# Swapping side chains on a minibinder against a fungal hydrolase

An exposed β-strand poses a double chemical problem: its backbone needs hydrogen-bond partners, while the greasy side chains around it need shelter from water. A binder has to supply both in one geometry. Here the strand belonged to an AB hydrolase-1 domain-containing protein from *Fusarium oxysporum*, and its intended partner was a 69-residue minibinder.

Target sequence: MDLSKLTKKTLEVSRGFNYTYYTSPSQGSKPTLILIHGWPDTAKLWAGLINDYLVPHGYGVVALDCLGYGGTSKPTNLKAYAWNHMTADAIKILDAEKLSTVISVGHDWGSAMC

Starting binder: SPPSNFLYVRRKDKDGNPLGFGVRIPYSDNLEAALEFLRYLLPYLDDPNAEASDVEQDEEVQARWRALQ

Predicted structure:
Amino acid sequence: MDLSKLTKKTLEVSRGFNYTYYTSPSQGSKPTLILIHGWPDTAKLWAGLINDYLVPHGYGVVALDCLGYGGTSKPTNLKAYAWNHMTADAIKILDAEKLSTVISVGHDWGSAMC
Amino acid sequence: SPPSNFLYVRRKDKDGNPLGFGVRIPYSDNLEAALEFLRYLLPYLDDPNAEASDVEQDEEVQARWRALQ
Repeated sequence: MDLSKLTKKTLEVSRGFNYTYYTSPSQGSKPTLILIHGWPDTAKLWAGLINDYLVPHGYGVVALDCLGYGGTSKPTNLKAYAWNHMTADAIKILDAEKLSTVISVGHDWGSAMC
Repeated sequence: SPPSNFLYVRRKDKDGNPLGFGVRIPYSDNLEAALEFLRYLLPYLDDPNAEASDVEQDEEVQARWRALQ
């Protein structure tokens, strides 16, 4: 409900995990924001910003459920959560969406991926 | 314990390299206020020619920054 203006997608990244993310295309020359929540949140953290501002103003959106959260894989091996590996996963998602230059927004632990 | 309360915002290229300037937005206890403040930064991050000094000179942004703190 909170993310109802977005298209929910999944992607299996090269490490074998399935990421859930929510996307909306940008309008005109507006950039796309990638939104990276922190602990213990999900992509729904951003729902107000997305619905009340980003989408109405034509910004593109990619809102992640990070590894271990929401609809994304929840491996029990702590090494799966290495910052550099999760950053590489996010880049795979951007590649799948054919995005190049983005504005990254990180909250809490999510800021480490920015 | 988790990192302190802040948002970090930065333009990135396709390989994850930072472009331009970044903004760290600390806030005390109101994430919704910090997200609302971010709205005023986006025009600067959207503008590839904008510099951090342009944001620093914007009196509306600075007043809202101080109110967020």

All structures and binding effects here came from computation, not measurement.

At the start, the binder's first strand ran alongside target residues Val102 to Asp108, and its first helix lay against a neighbouring surface that included target Trp46 and Tyr53. Each candidate was made from, and compared with, the best design so far, called the parent. Residues belong to the binder unless marked as the target's.

## Candidate 1: p.Phe37Ala

Phe37, in the first helix, had no lasting contact with the target. Cutting it back to alanine gave a poorer predicted binder. Ala37 also stayed off the interface, but the backbone hydrogen bond from Arg39 to target Tyr53 disappeared. The ring may have supported the binder's own fold.

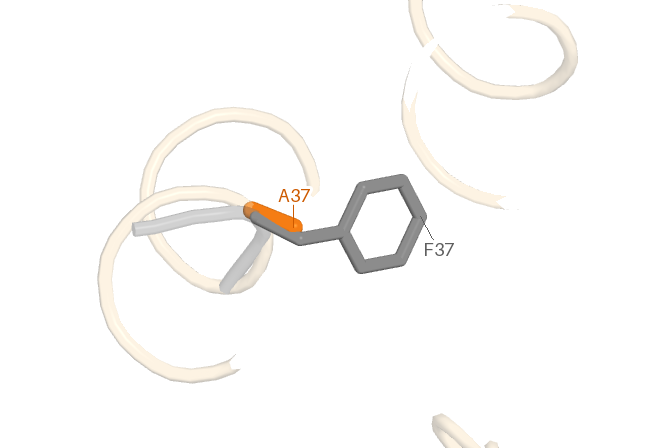
The p.Phe37Ala site, with the old side chain gray and the new one orange; target residues, blue in close-ups, are too distant to appear. These views use one predicted model apiece and draw its polar contacts as dashes; some don't hold up in repeat predictions, and the text doesn't count them.

## Candidate 2: p.Val9Thr

Val9, midway along the first strand, rested against target Val105. With threonine, computed binding went down sharply, and no reliable pose emerged. The two side chains are similar in shape, so the likely cost was placing a hydroxyl in a nonpolar contact.

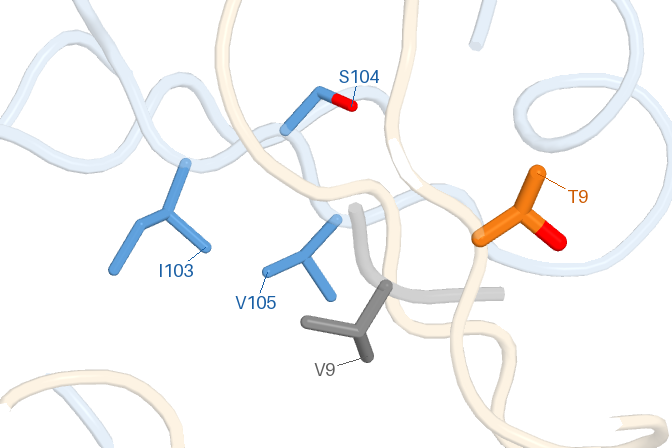
The p.Val9Thr swap, overlaid on the parent's pose beside target Ile103, Ser104 and Val105.

## Candidate 3: p.Asp15Gln and p.Leu42Phe

Loop residue Asp15 grazed target Ile91, while helical Leu42 nestled among target Leu33, Tyr53 and Tyr59. The pair was predicted to be damaging. Gln15 remained peripheral, and Phe42 added target Leu54, but Leu38 lost target Val105. The larger ring perhaps disturbed nearby packing, although neither swap was tested alone.

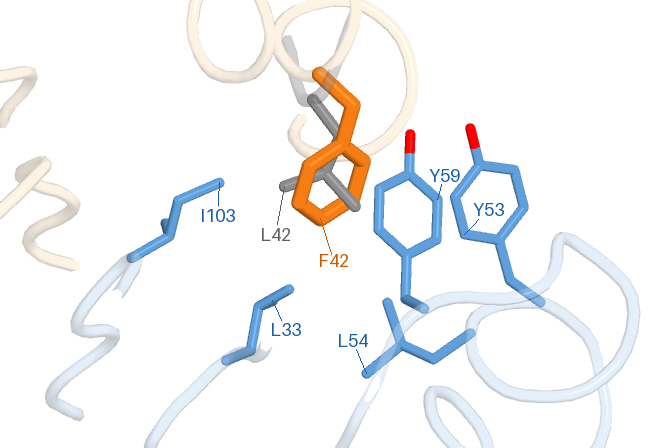
The p.Leu42Phe swap among target Leu33, Tyr53, Leu54, Tyr59 and Ile103.

## Candidate 4: p.Arg10Gln

Strand residue Arg10 hydrogen-bonded to target Ser104 through its backbone. Glutamine was predicted to be tolerated, without displacing the parent. The same bonds persisted, which probably explains why the side chain mattered little.

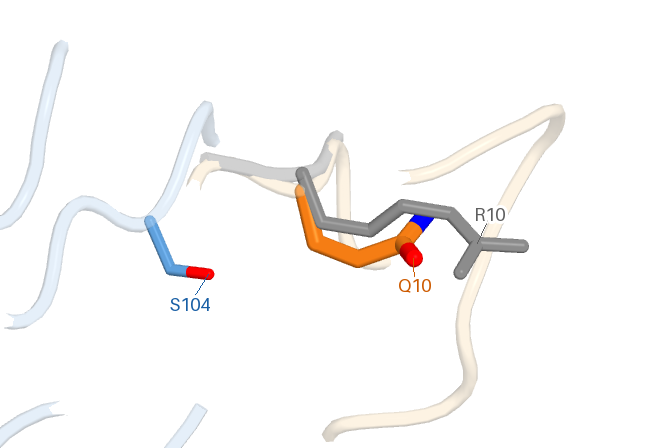
The p.Arg10Gln swap beside target Ser104.

## Candidate 5: p.Asp46Ala

Asp46, in the first helix, formed a salt bridge with target Lys30 and touched target Pro31. Alanine made a better predicted binder, which became the parent. Ala46 kept only the proline contact. Exposed salt bridges often contribute little, and a methyl group may have suited the proline ring better than a carboxylate that had to shed water.

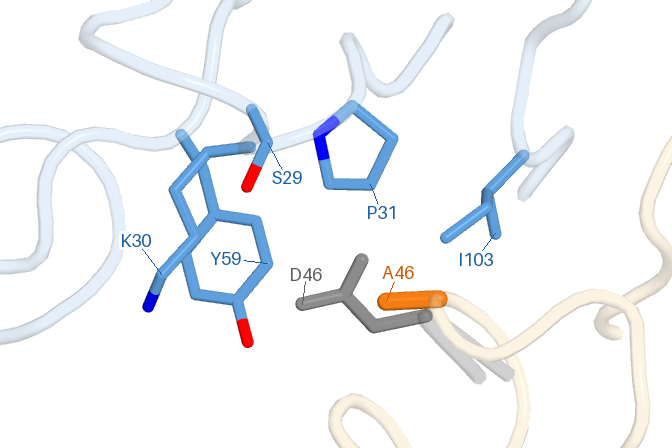
The p.Asp46Ala swap near target Lys30, Pro31 and Tyr59.

## Candidate 6: p.Tyr8Leu

Tyr8 paired its strand backbone with target Gly106 and leaned on target Cys114. Computed binding went down with leucine. The binder shifted, leaving Leu8 without a steady partner while Leu19 and Phe21 paired with the target strand. Tyrosine may have helped to fix the strand alignment.

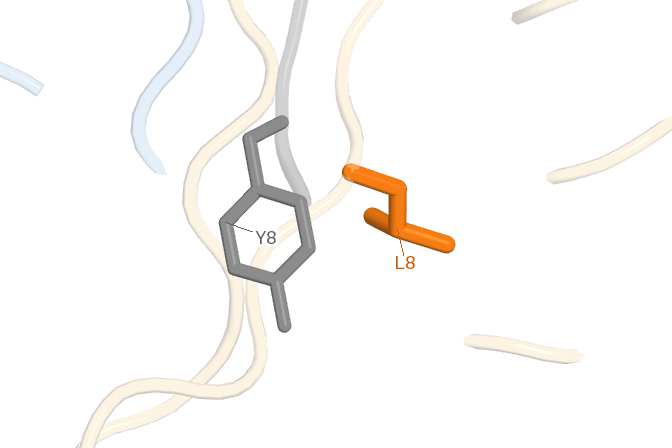
The p.Tyr8Leu site with both binders superimposed and no target residue close enough to draw.

## Candidate 7: p.Asp15Ser and p.Ala46Leu

Asp15 only brushed target Ile91, and Ala46 sat against target Pro31. This candidate was a far poorer predicted binder and could not be placed with confidence. Leucine may have been too bulky beside the proline, but a contribution from the loop swap could not be excluded.

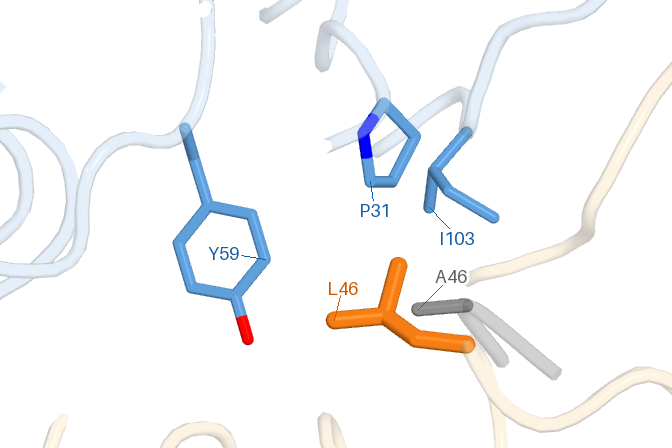
The p.Ala46Leu swap with target Pro31, Tyr59 and Ile103.

## Candidate 8: p.Phe6Tyr

Strand residue Phe6 shared a backbone hydrogen bond with target Asp108 and contacted target Ser111. Adding a hydroxyl left computed binding about level, so the parent stayed. Tyr6 kept the serine contact without the hydrogen bond, suggesting some slack at this end of the strand.

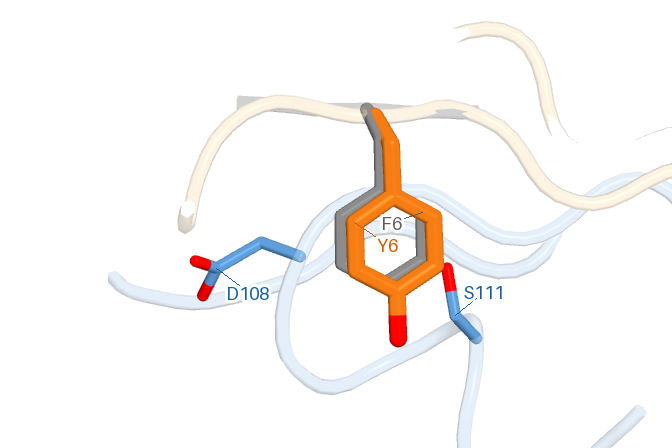
The p.Phe6Tyr swap beside target Asp108 and Ser111.

## Candidate 9: p.Ser4Gly

Ser4, in the loop before the first strand, scarcely reached target Asp108. Glycine was predicted to be advantageous and was carried forward. Its backbone now hydrogen-bonded to that aspartate, although Lys14 lost its backbone bond with target Ser100. Glycine can adopt angles that strain other residues, which plausibly let the loop turn toward the target.

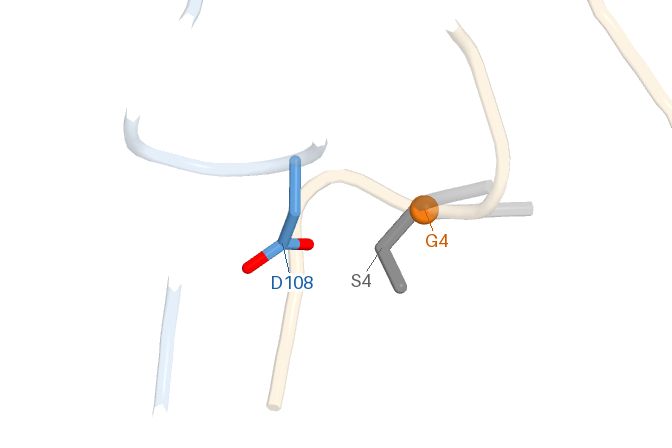
The p.Ser4Gly swap next to target Asp108.

## Candidate 10: p.Arg11Ile

Strand residue Arg11 made only glancing contact with target Thr101, Val102 and Ile103. Computed binding went down steeply with isoleucine. Ile11 touched the same residues just as lightly, while Phe6 lost its bond with target Asp108 and Leu42 left target Ile103. These modest changes did not clearly explain so large an effect.

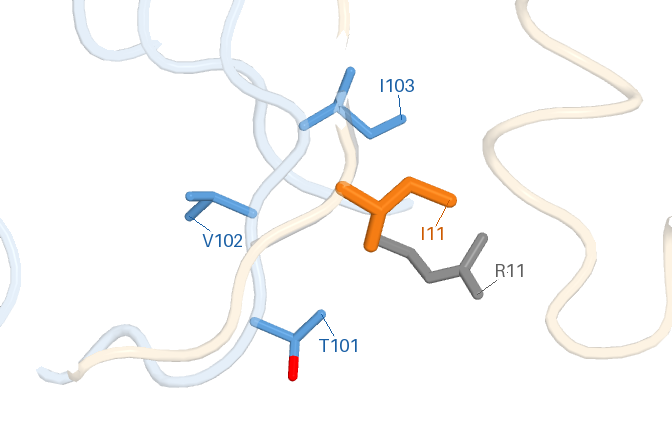
The p.Arg11Ile swap opposite target Thr101, Val102 and Ile103.

## Candidate 11: p.Tyr8Ile and p.Tyr40Arg

Tyr8 engaged target Gly106 and Cys114, whereas helical Tyr40 had no regular target partner. Together the swaps were predicted to be severely damaging. Neither new residue held the target, and the binder moved so that Phe21 and Val23 paired with target Ser104. Either swap could have unsettled the original alignment.

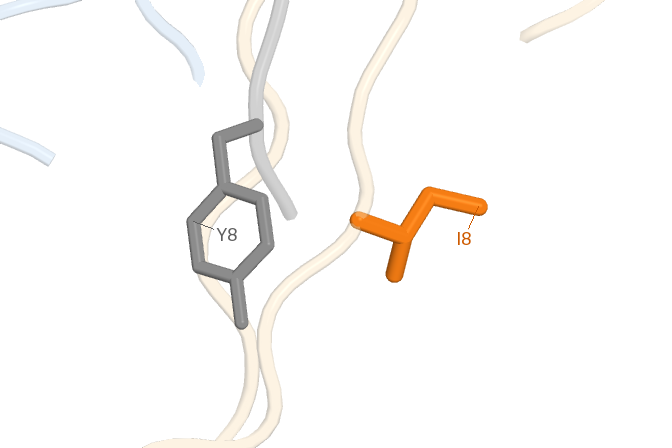
The p.Tyr8Ile site with both binders overlaid and no target residue within drawing range.

## Candidate 12: p.Tyr8Ile and p.Arg10Gln

Tyr8 and Arg10 paired with target Gly106 and Ser104, respectively, and the tyrosine also touched target Cys114. Replacing both produced a poorer predicted binder. Both pairings survived, and Ile8 contacted target Ser111 and Cys114. Lys14 regained its backbone bond while Phe6 lost its own. Because p.Arg10Gln had been tolerated in an earlier parent, losing the tyrosine was the likelier cause.

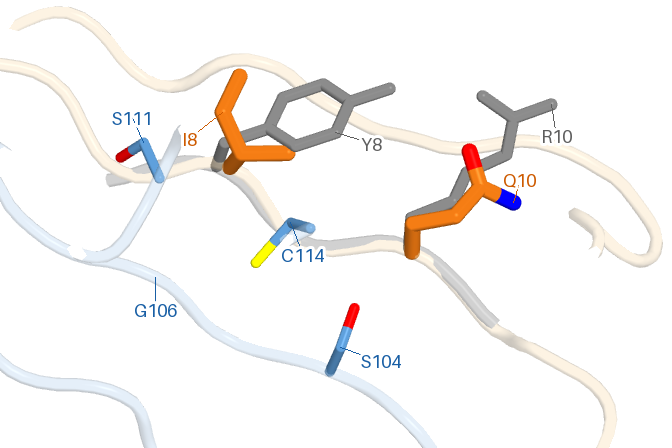
The p.Tyr8Ile and p.Arg10Gln swaps with target Ser104, Gly106, Ser111 and Cys114.

## Candidate 13: p.Pro2Val and p.Leu19Asn

Of these loop residues, Pro2 lay against target Trp109 and Leu19 skimmed target Thr101. The double swap sent computed binding far down. Val2 lost the tryptophan and Asn19 stayed marginal, although Tyr8 gained target Ser111 and Lys14 bonded with target Ser100. Proline stacks well on aromatic rings, so that loss may have mattered, but the effects were not separated.

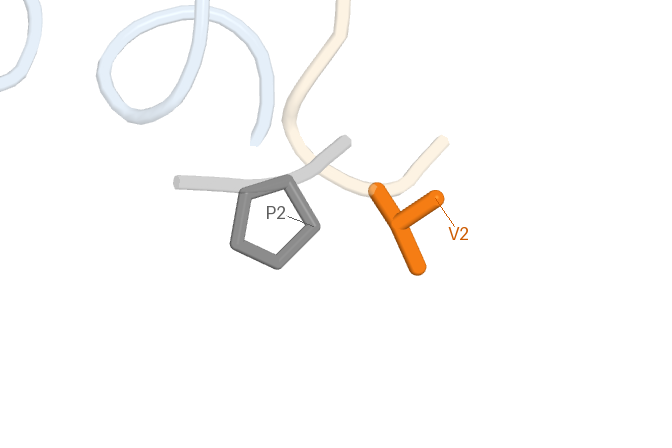
The p.Pro2Val site with both binders superimposed and no target residue near enough to show.

## Candidate 14: p.Lys12Leu and p.Leu45Phe

Strand residue Lys12 paired with target Val102, and both touched and hydrogen-bonded to target Cys114. Helical Leu45 met target Ile103. Computed binding went up, and both swaps entered the parent. Leu12 kept the backbone pairing but exchanged the cysteine for target Ser104, while Phe45 stayed on target Ile103 and Leu42 left it. Lys14 recovered its bond with target Ser100. Better nonpolar coverage may have helped, though neither swap could be credited alone.

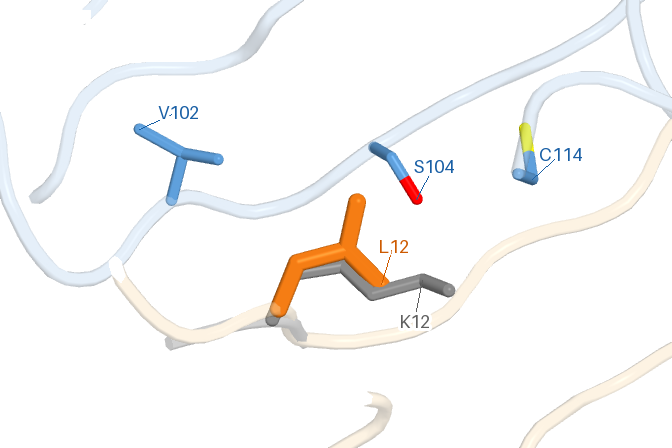
The p.Lys12Leu swap among target Val102, Ser104 and Cys114.

## Candidate 15: p.Leu12Met

Leu12 bonded to the backbone of target Val102 and rested on target Ser104. Methionine yielded a better predicted binder and was kept. It preserved those interactions and added packing against target Val102 and Cys114, while Pro2 settled on target Trp109. The longer, unbranched chain probably followed this surface more closely.

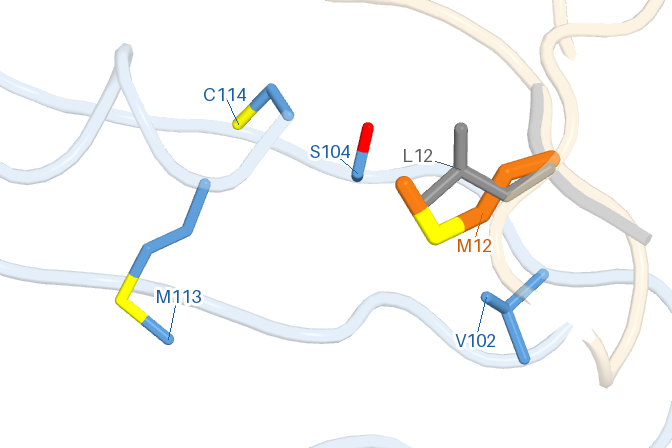
The p.Leu12Met swap with target Val102, Ser104, Met113 and Cys114.

## Candidate 16: p.Arg39Lys

Helical Arg39 lay against target Tyr53 and made a backbone hydrogen bond to it. Lysine was predicted to be tolerated but was not adopted. Lys39 lost the bond yet touched target Leu49 as well as Tyr53, perhaps an even trade.

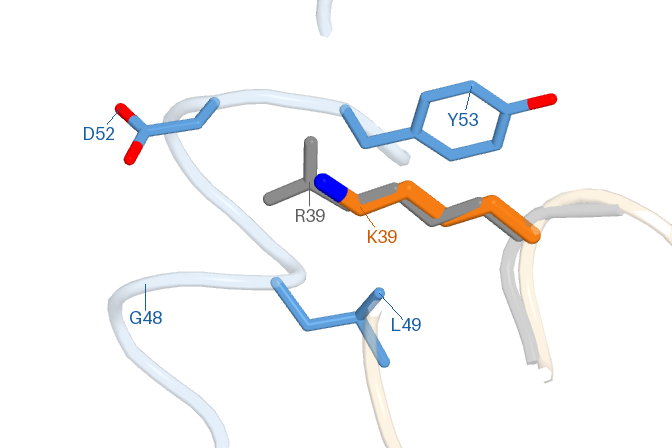
The p.Arg39Lys swap near target Gly48, Leu49, Asp52 and Tyr53.

## Candidate 17: p.Phe6Val and p.Asp15Asn

Phe6 engaged target Asp108 and Ser111, while Asp15 lightly touched target Ile91. Computed binding was essentially unchanged, and the parent stood. Val6 kept the backbone bond without the serine contact, and Asn15 remained peripheral. An aromatic ring at position 6 therefore seemed dispensable.

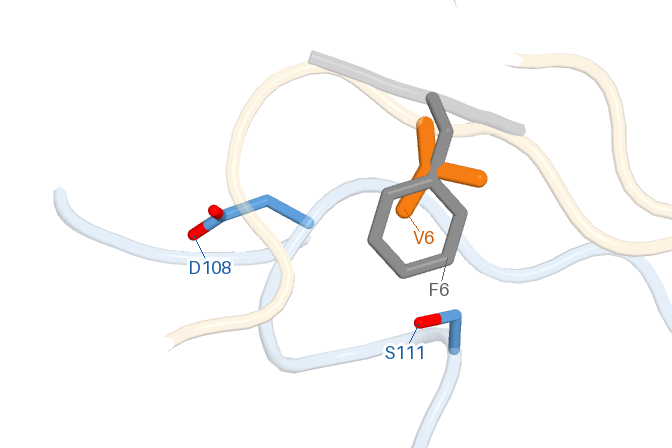
The p.Phe6Val swap beside target Asp108 and Ser111.

## What this target wants from a binder

Candidate 15 was the best design and a far better predicted binder than the start, with a confidently modelled interface. It carried p.Ser4Gly, p.Lys12Met, p.Leu45Phe and p.Asp46Ala.

Final binder: SPPGNFLYVRRMDKDGNPLGFGVRIPYSDNLEAALEFLRYLLPYFADPNAEASDVEQDEEVQARWRALQ

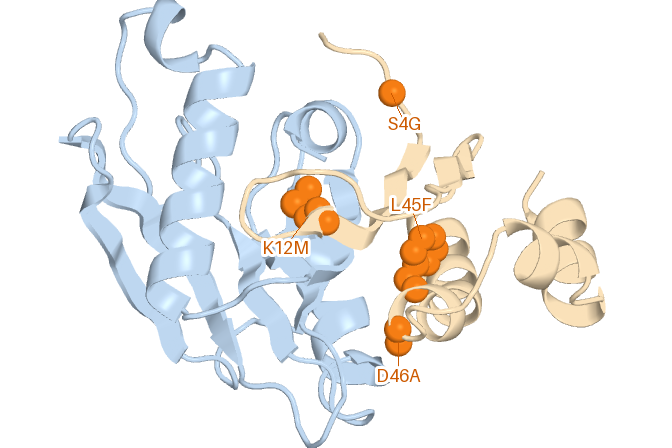
The final complex, with the target pale blue, the binder pale orange and side chains that differ from the start as orange spheres.

The predictions favored a strand whose backbone paired with the target at binder positions 6, 8, 10 and 12. Along it, they preferred tyrosine at 8, nonpolar valine at 9, arginine over isoleucine at 11 and flexible methionine at 12, while 6 and 10 were more permissive. In the preceding loop, they favored glycine at 4 and possibly proline at 2, against target Trp39 and Trp109.

On the helix, the favored design presented a largely hydrophobic face: leucines at 31, 35 and 38 (never varied), leucine at 42, phenylalanine at 45 and small, uncharged alanine at 46. The predictions argued against polarity at 9, branched aliphatic residues at 8 and stripping Phe37 of its ring, even though it lay outside the interface. Extra bulk at 42 or 46 also looked unfavorable, but that evidence, like the support for Phe45, came only from paired swaps.